Engineer: A tryptophan, with its broad aromatic ring, stands out on a helix near the start of our target, a sequence from bacterial methionine--tRNA ligase.

The target is: MGKLLWQQAAFWPALGTLGIDVTTQDSPGEITIDDFVKVELKTARVKAVEPHPDADKLLVLTVEVGEEERTICAGIRQWWQPEQLVGKNIIIVANLAPRKLRGVLSQGMLLAVQDGDSVVPLTSMNPVQSGLRVS

Our starting design, a 93-residue minibinder, is: SVAEELKRELRRILRKHKDKLRKYRYGESRYASDKFAEALVRALREGTAEALREAIEKAEDVLEHAFDEGDEFAFYEALKADMERLYEKYKRR

The two are predicted to dock like this:
């Protein structure tokens, strides 16, 4: 019988059996299209990547979004080297309020998935221009 | 035993922070948060300074993803500080 990776990662509920009950809501429920359009998803192109100076797990990406550039911090350093990312298309949340992470301003959020024990950025099936709104 | 003492103190720390643990358990990085939970479970089962040290390291990973000066950042800093004080007490045995 093969093991399911999600069974091995179910440690928050296990805290309850150890006397620390931190249960939360399962999922947020249904949304409307009006809710979805509030999130501005855009394509972007990675122009440069540097290790974050003060955070071991972060990369600092310089990305092109149409005619502008942005800096985005992304927690993918454990799985991705800069040279693998430069030139790639990615998908970002473009209207997230800028926030600092360990002193570096991040102007959006890279979309990624956790697949087992790795984190993988999302992209388009084919190369596309940066700055296109996702729908 | 020393292990049972450490477990009791760690459980006390986690219960002190229970409401915020519930609020912020997914954080800005689900991966980092899940690894932290795994380390906490291990520390509560083993009761060793080594397992506690690993949990502290995983809390630092969560902090790296937290926005500066935010409530989540302040919470994980406080929790990590409590665990570090406990680690210092038991690291030499």
């Amino acid at each position: 019988m093969g093991k399911l990776l999600w069974q091995q990662a179910a440690f928050w509920p296990a805290l309850g059996t150890l006397g620390i009950d931190v249960t939360t809501q399962d999922s947020p429920g249904e949304i409307t299209i009006d809710d979805f359009v509030k999130v501005e998803l855009k394509t972007a192109r990675v122009k440069a990547v540097e290790p974050h100076p003060d955070a071991d797990k972060l990369l600092v990406l310089t990305v092109e979004v149409g005619e502008e550039e942005r800096t985005i911090c992304a927690g993918i350093r454990q799985w991705w080297q800069p040279e693998q990312l430069v030139g790639k298309n990615i998908i970002i949340v473009a209207n997230l309020a800028p926030r600092k992470l360990r002193g570096v301003l991040s102007q959006g959020m890279l979309l990624a998935v956790q697949d087992g024990d790795s984190v993988v950025p999302l992209t388009s099936m084919n190369p596309v221009q940066s700055g296109l709104r996702v729908s | 035993s020393v292990a049972e003492e450490l477990k009791r103190e760690l459980r006390r720390i986690l219960r002190k922070h229970k409401d915020k643990l519930r609020k912020y358990r997914y954080g800005e990085s689900r991966y980092a948060s899940d690894k932290f939970a795994e380390a906490l479970v291990r520390a509560l089962r083993e009761g060793t300074a080594e397992a506690l040290r690993e949990a502290i390291e995983k809390a630092e990973d969560v902090l790296e993803h937290a926005f500066d000066e935010g409530d989540e950042f302040a919470f994980y800093e406080a929790l990590k500080a409590d665990m570090e004080r406990l680690y210092e007490k038991y690291k030499r045995r």

Analyst: That residue is target Trp12. Every structure and binding outcome here is predicted by computation, not measured. Each candidate edits the parent sequence, meaning the best binder so far.

Engineer: Does Tyr31Gln/Lys35His make this a better binder?

Analyst: No, it is predicted to be a worse one. The binder's second helix gives up a large aromatic ring and a positive charge. Neither version has a reliable placement on the target, so contacts cannot explain the result.

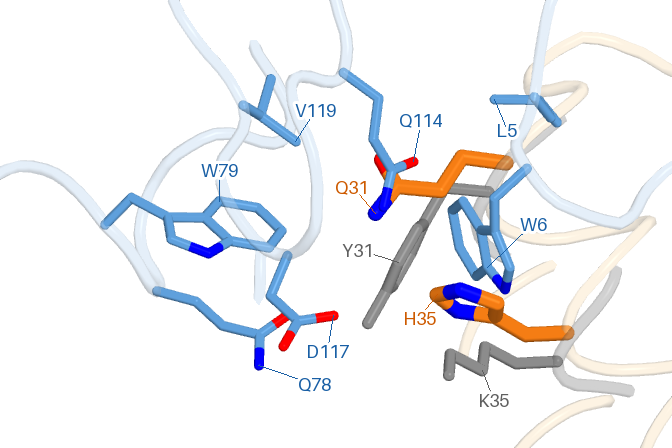
Tyr31Gln/Lys35His, with old side chains gray, new ones orange, and target residues including Trp79, Gln114 and Asp117 blue. The close-ups each come from a single predicted structure, whose polar contacts are dashed; the text counts only contacts that most of the models share.

Engineer: How does Tyr31Thr/Lys35Glu fare against the parent sequence?

Analyst: It fares worse in the prediction. The same ring gives way to a small polar group and the charge is reversed, but the placement remains uncertain. The starting design stays.

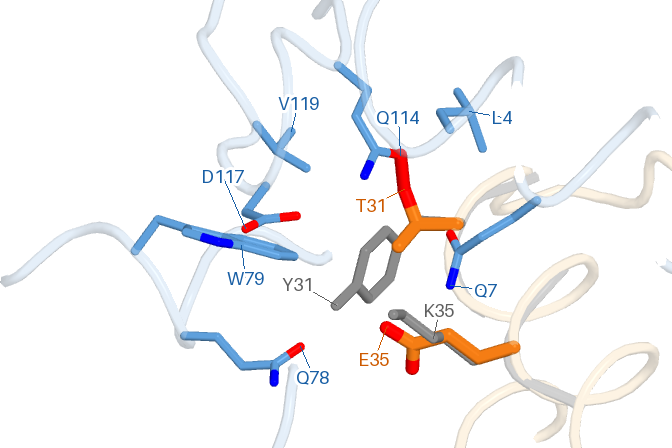
Tyr31Thr/Lys35Glu with target Trp79, Gln114, Asp117 and Val119.

Engineer: What does Arg25Gln do to binding?

Analyst: It strengthens predicted binding and is carried forward. The binder now has a credible pose, in which Gln25, on its first helix, rests against target Trp12 and hydrogen-bonds to the backbone of target Val22. The shorter amide may fit better, though arginine has no dependable contacts to compare.

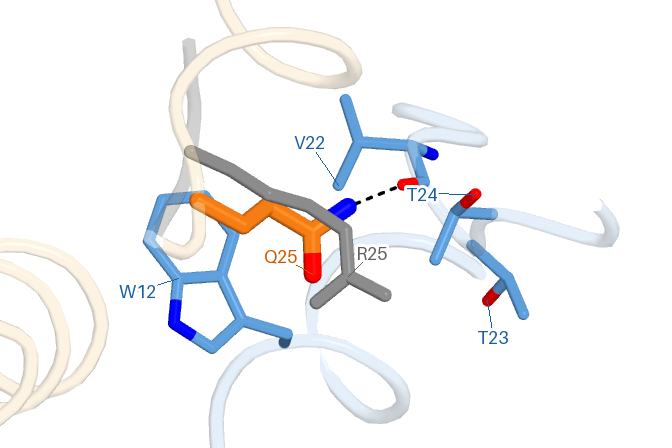
Arg25Gln with target Trp12, Val22, Thr23 and Thr24.

Engineer: Does His65Tyr/Phe67Asp leave binding unchanged?

Analyst: No, predicted binding goes up, and both edits stay. On the binder's third helix, Tyr65 keeps histidine's contacts with target Lys57 and Leu58, reaches Gly75 and adds a backbone hydrogen bond to Arg99. In the binder's following loop, Phe67 lies against target Arg99 and Leu101; aspartate keeps Arg99 and hydrogen-bonds to the Lys100 backbone. The added polar contacts may outweigh the lost packing, but neither edit can take sole credit.

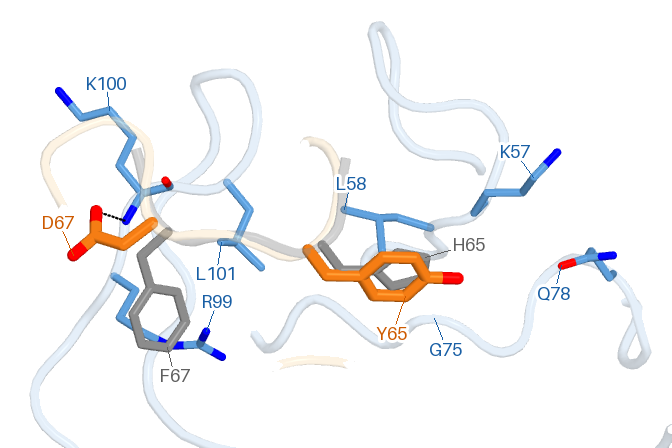
His65Tyr/Phe67Asp with target Leu58, Gly75, Arg99 and Lys100.

Engineer: Does Val41Glu/Glu64Tyr reduce affinity?

Analyst: Yes, predicted affinity falls sharply. Binder Val41 sits among target Phe11, Ala14, Leu15 and Leu18, whereas glutamate keeps only Ala14, and a charge probably suits this greasy patch poorly. Binder Tyr64 touches more of the target and hydrogen-bonds to its Asp56, but loses glutamate's bonds to the Asp56 and Lys57 backbone. The pose also moves.

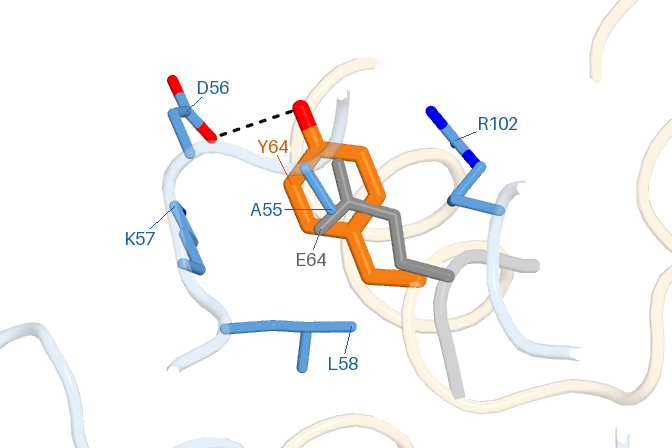
Glu64Tyr with target Ala55, Asp56, Lys57, Leu58 and Arg102.

Engineer: Assess whether Gln25Glu/Glu28Asp damages binding.

Analyst: It doesn't; modelled binding is stable, and the parent sequence stays. Binder residue 25 loses target Trp12 and Val22, while binder residue 28 trades a salt bridge with target Arg99 for a hydrogen bond to the Gly75 backbone. Other binder residues pick up Trp12, which may compensate.

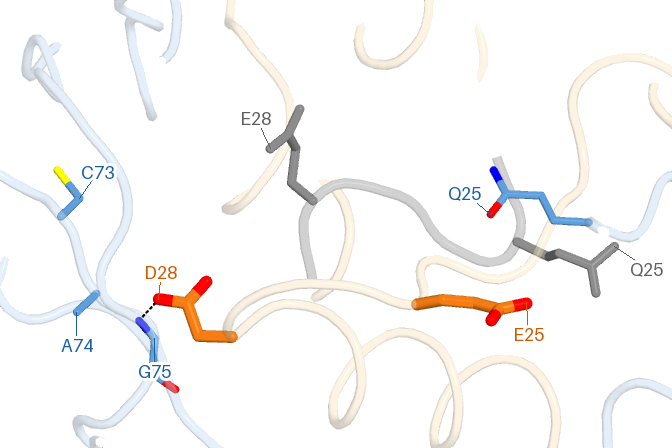
Gln25Glu/Glu28Asp, with the old binder overlaid on the new pose, and target Gln25, Ala74 and Gly75.

Engineer: Does Gln25Lys make a better binder?

Analyst: No, it is predicted to be no different. Lysine preserves the contact with target Trp12 and the bond to the Val22 backbone. An extra hydrogen bond to target Thr24 brings no clear benefit, so glutamine remains.

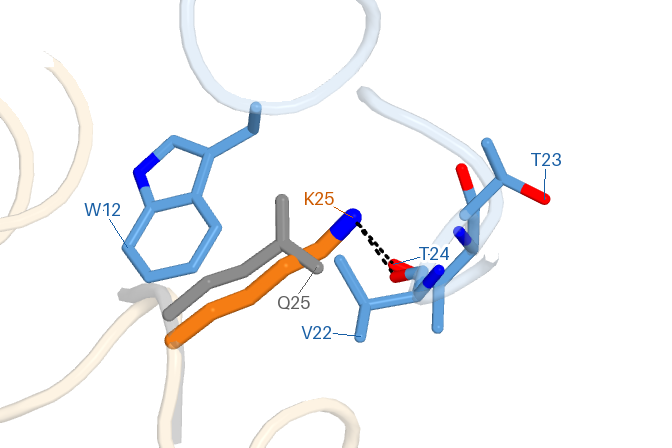
Gln25Lys with target Trp12, Val22 and Thr24.

Engineer: Briefly, how does Glu28Tyr/Ala78Glu compare with the parent sequence?

Analyst: It fares better in the prediction, and both edits carry forward. Binder loop residue 28 loses its salt bridge to target Arg99, but tyrosine lies against both that arginine and Leu96. A ring plausibly suits their hydrocarbon surfaces. Binder residue 78 has no lasting target contact in either form, although an indirect contribution is possible.

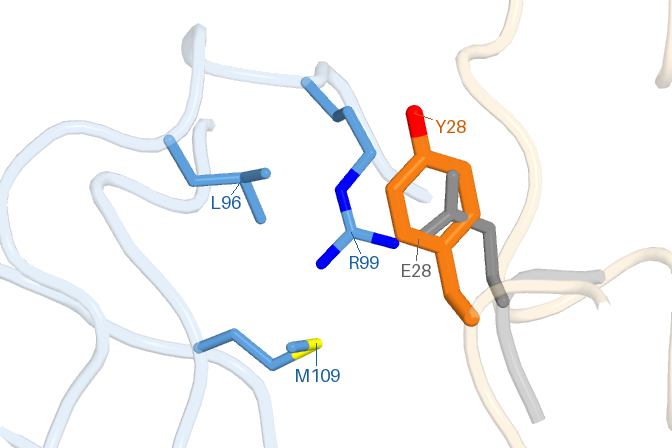
Glu28Tyr with target Leu96, Arg99 and Met109.

Engineer: What does Gln25Tyr/Asp67Ser do to binding?

Analyst: It greatly weakens predicted binding. Binder Tyr25 touches and hydrogen-bonds to target Trp12, but lacks glutamine's bond to Val22. Binder Ser67 only grazes the target loop, losing aspartate's bond to the Lys100 backbone. Releasing the target backbone in both places may explain the drop.

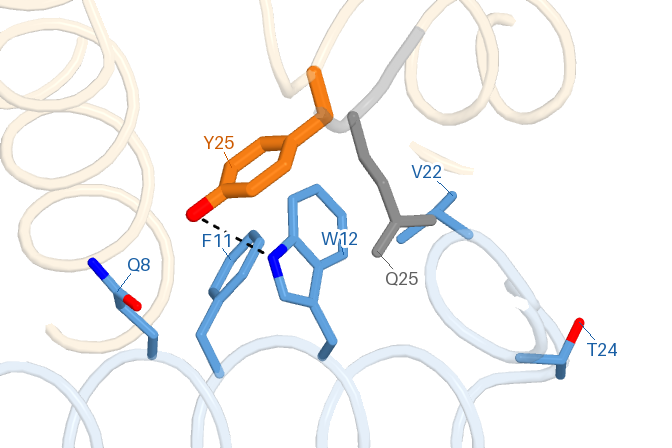
Gln25Tyr with target Phe11, Trp12 and Val22.

Engineer: Does Arg11Gln/Tyr28Arg leave binding unchanged?

Analyst: No, computed binding goes down. Binder Gln11 retains arginine's contacts with target Leu18 and Ile20. Binder Arg28, however, loses target Leu96 and puts a positive charge beside Arg99, making repulsion a likely contributor.

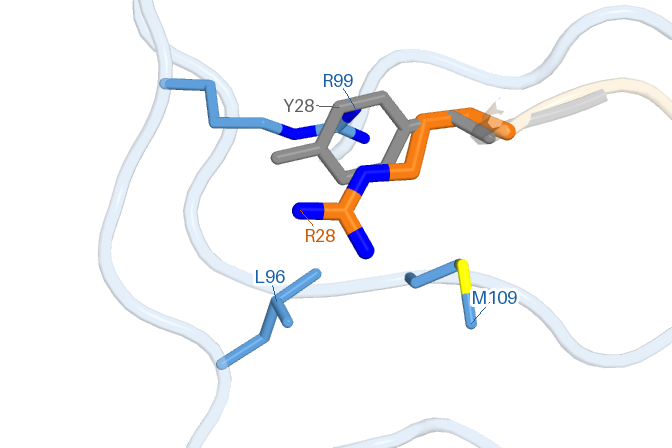
Tyr28Arg with target Leu96, Arg99 and Met109.

Engineer: Does Gln25Leu/Tyr31Met reduce affinity?

Analyst: Yes, it reduces the expected affinity. Binder Leu25 has no amide to offer and loses target Trp12 and Val22. Binder Met31 meets target Trp79, Gln114 and Val119, as tyrosine does. The binder also repositions, so the cost is hard to assign.

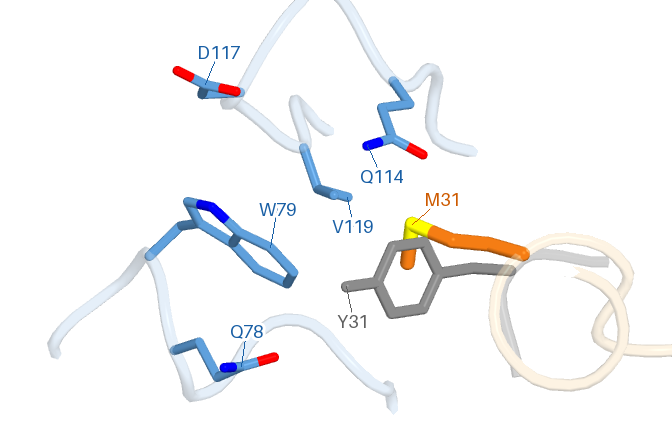
Tyr31Met with target Trp79, Gln114 and Val119.

Engineer: Assess whether Phe73Tyr damages binding.

Analyst: It doesn't; predicted binding is stable. On the binder's fourth helix, either ring only brushes target Arg102, so the added hydroxyl seems to have little to do. Phenylalanine stays.

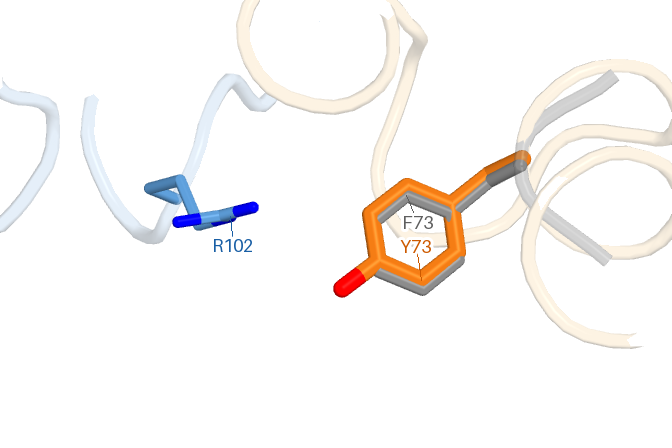
Phe73Tyr with target Arg102.

Engineer: Does Leu14Val/Tyr26Phe make a better binder?

Analyst: No, a worse one, by prediction. The shorter binder Val14 still meets target Ile20, and binder residue 26 makes only glancing contact with or without its hydroxyl. Those local contacts explain little, though hydrogen bonds to target Val22 and Trp12 disappear elsewhere.

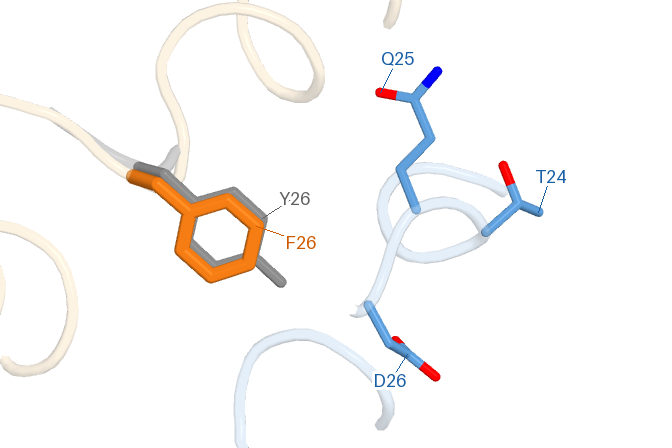
Tyr26Phe with target Thr24, Gln25 and Asp26.

Engineer: How does the Tyr28Arg/Glu38Arg candidate fare?

Analyst: It is predicted to fare worse than the parent sequence. Binder residue 38 touches target Phe11 with either charge, while binder Arg28 again loses target Leu96 and sits near Arg99. A repeat decline with a different companion edit supports the suspicion of repulsion.

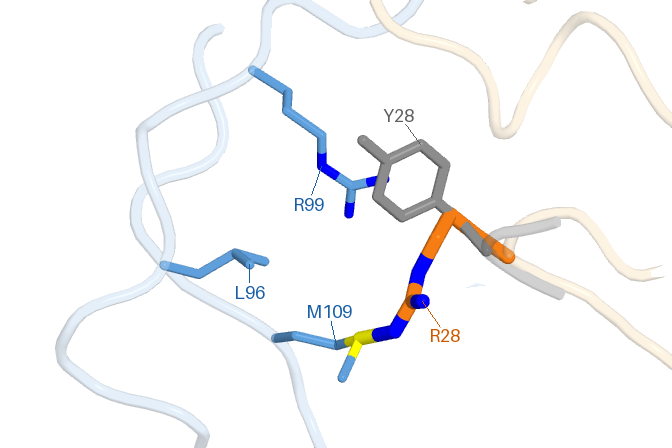
Tyr28Arg alongside target Leu96, Arg99 and Met109.

Engineer: What does Gln25Met/Glu64Gln do to binding?

Analyst: It strengthens modelled binding, and this becomes the parent sequence. Binder Glu64 holds a negative charge near target Asp56. Glutamine removes it and hydrogen-bonds to Asp56, while keeping the bond to the Lys57 backbone. Binder Met25 gives up target Trp12 and Val22, and contacts along the binder's first helix rearrange around target Leu18 and Ile20. Charge relief is a plausible cause, but the edits are not separated.

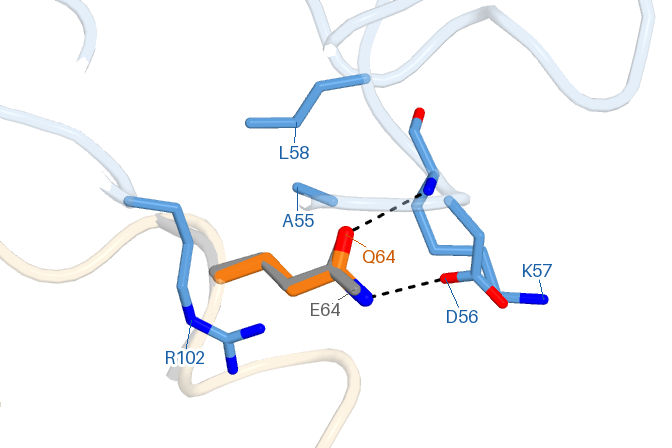
Glu64Gln with target Ala55, Asp56, Lys57 and Leu58.

Engineer: Does Arg22Lys/Tyr31Pro leave binding unchanged?

Analyst: No, predicted binding goes down steeply. Binder Lys22 loses arginine's hydrogen bonds to target Gln25 and the Gly19 backbone. Binder Pro31 leaves target Trp79, Gln114, Asp117 and Val119, touching Met1 instead as the pose changes. Proline lacks a backbone hydrogen-bond donor and may also distort the second helix.

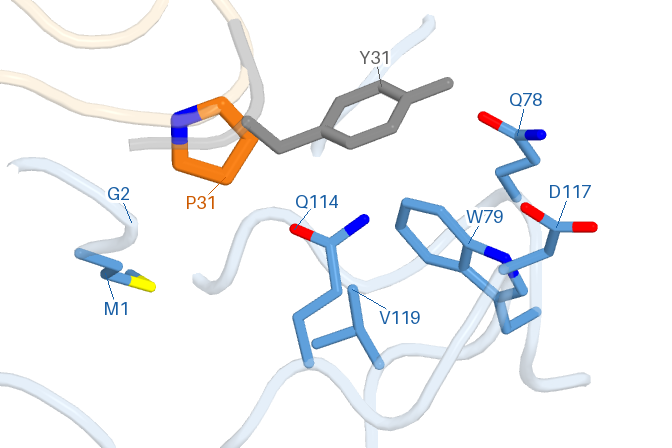
Tyr31Pro with target Met1, Trp79, Gln114 and Val119.

Engineer: Does Tyr28Ala/Asp34Phe reduce affinity?

Analyst: Yes, computed affinity drops. Binder Ala28 hardly reaches target Arg99, where tyrosine rests. Binder Phe34 exchanges aspartate's contact with target Gln8 for Trp6 and Trp12, but that aromatic company apparently cannot offset the losses.

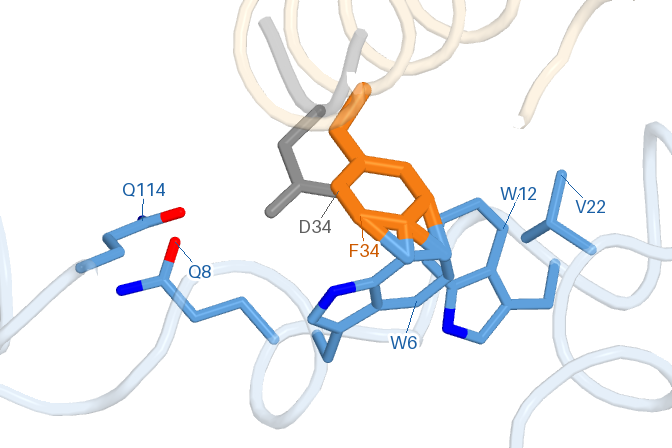
Asp34Phe with target Trp6, Gln8 and Trp12.

Engineer: Assess whether Asp34Ala/Ala66Asn damages binding.

Analyst: It does; predicted binding suffers badly. Binder Ala34 loses target Gln8, while binder residue 66 only skims target Lys100 and Leu101 in either form. Binder Tyr31 also loses target Val119, but these modest changes do not explain so large a fall.

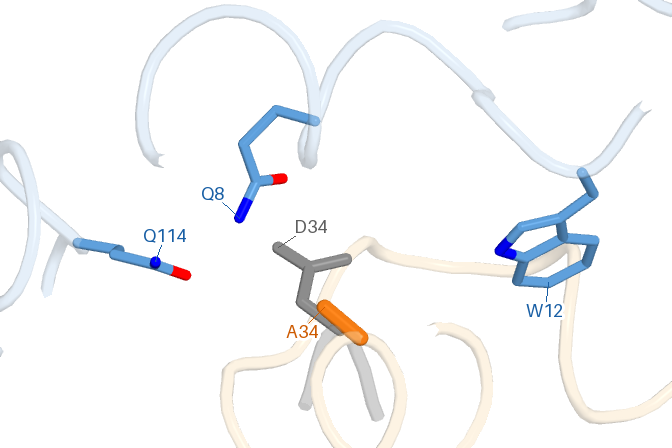
Asp34Ala with target Gln8, Trp12 and Gln114.

Engineer: Does Val41Met/Asp61Glu make a better binder?

Analyst: No, it is predicted to be about the same, and is not kept. Binder Glu61 escapes aspartate's closeness to the negative target Asp56 and forms a salt bridge with Lys57. Binder Met41 keeps target Phe11 but loses Leu15. A gain and a loss may cancel, or both may be small.

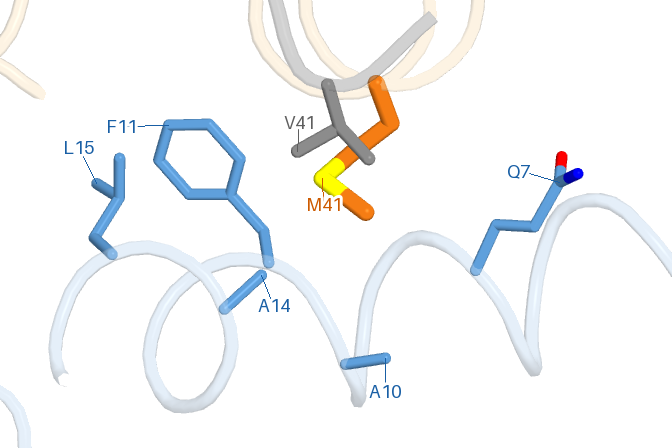
Val41Met with target Phe11, Ala14 and Leu15.

Engineer: Which design is best overall?

Analyst: The one carrying Arg25Met/Glu28Tyr/Glu64Gln/His65Tyr/Phe67Asp/Ala78Glu. It is predicted to bind far better than the start, with a confidently modelled interface.

Its sequence is: SVAEELKRELRRILRKHKDKLRKYMYGYSRYASDKFAEALVRALREGTAEALREAIEKAEDVLQYADDEGDEFAFYEELKADMERLYEKYKRR

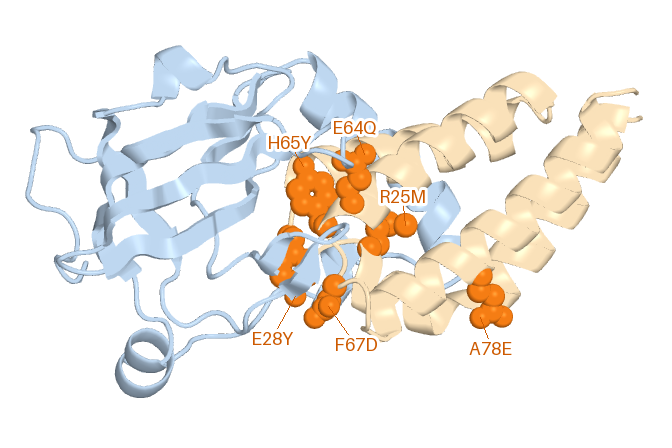
The whole final complex, with the target pale blue, the binder pale orange and side chains that differ from the start as orange spheres.

Engineer: What does this target want from a binder?

Analyst: The predictions favor nonpolar cover for its hydrophobic stretch. Binder Val41 meets target Phe11 and Leu15, binder Tyr26 and Ala37 meet target Trp12, and the binder's first helix lies along target Leu18 and Ile20, with binder Arg22 adding hydrogen bonds. They also favor keeping binder Tyr31 against target Trp79 and binder Asp34 beside target Gln8.

Around target Asp56, Leu58 and Arg99, they favor a neutral amide at binder position 64, tyrosines at 28 and 65, and aspartate at 67, with binder Asp68 bonding to the target's loop backbone. Binder position 25 accepts several flexible side chains, and 73 takes either ring.

In the binder, they argue against positive charge at 28, negative charge at 41, replacing Tyr31, especially with proline, and trimming the aspartates at 34 and 67. Most of these preferences come from paired edits, so each position's share remains an inference.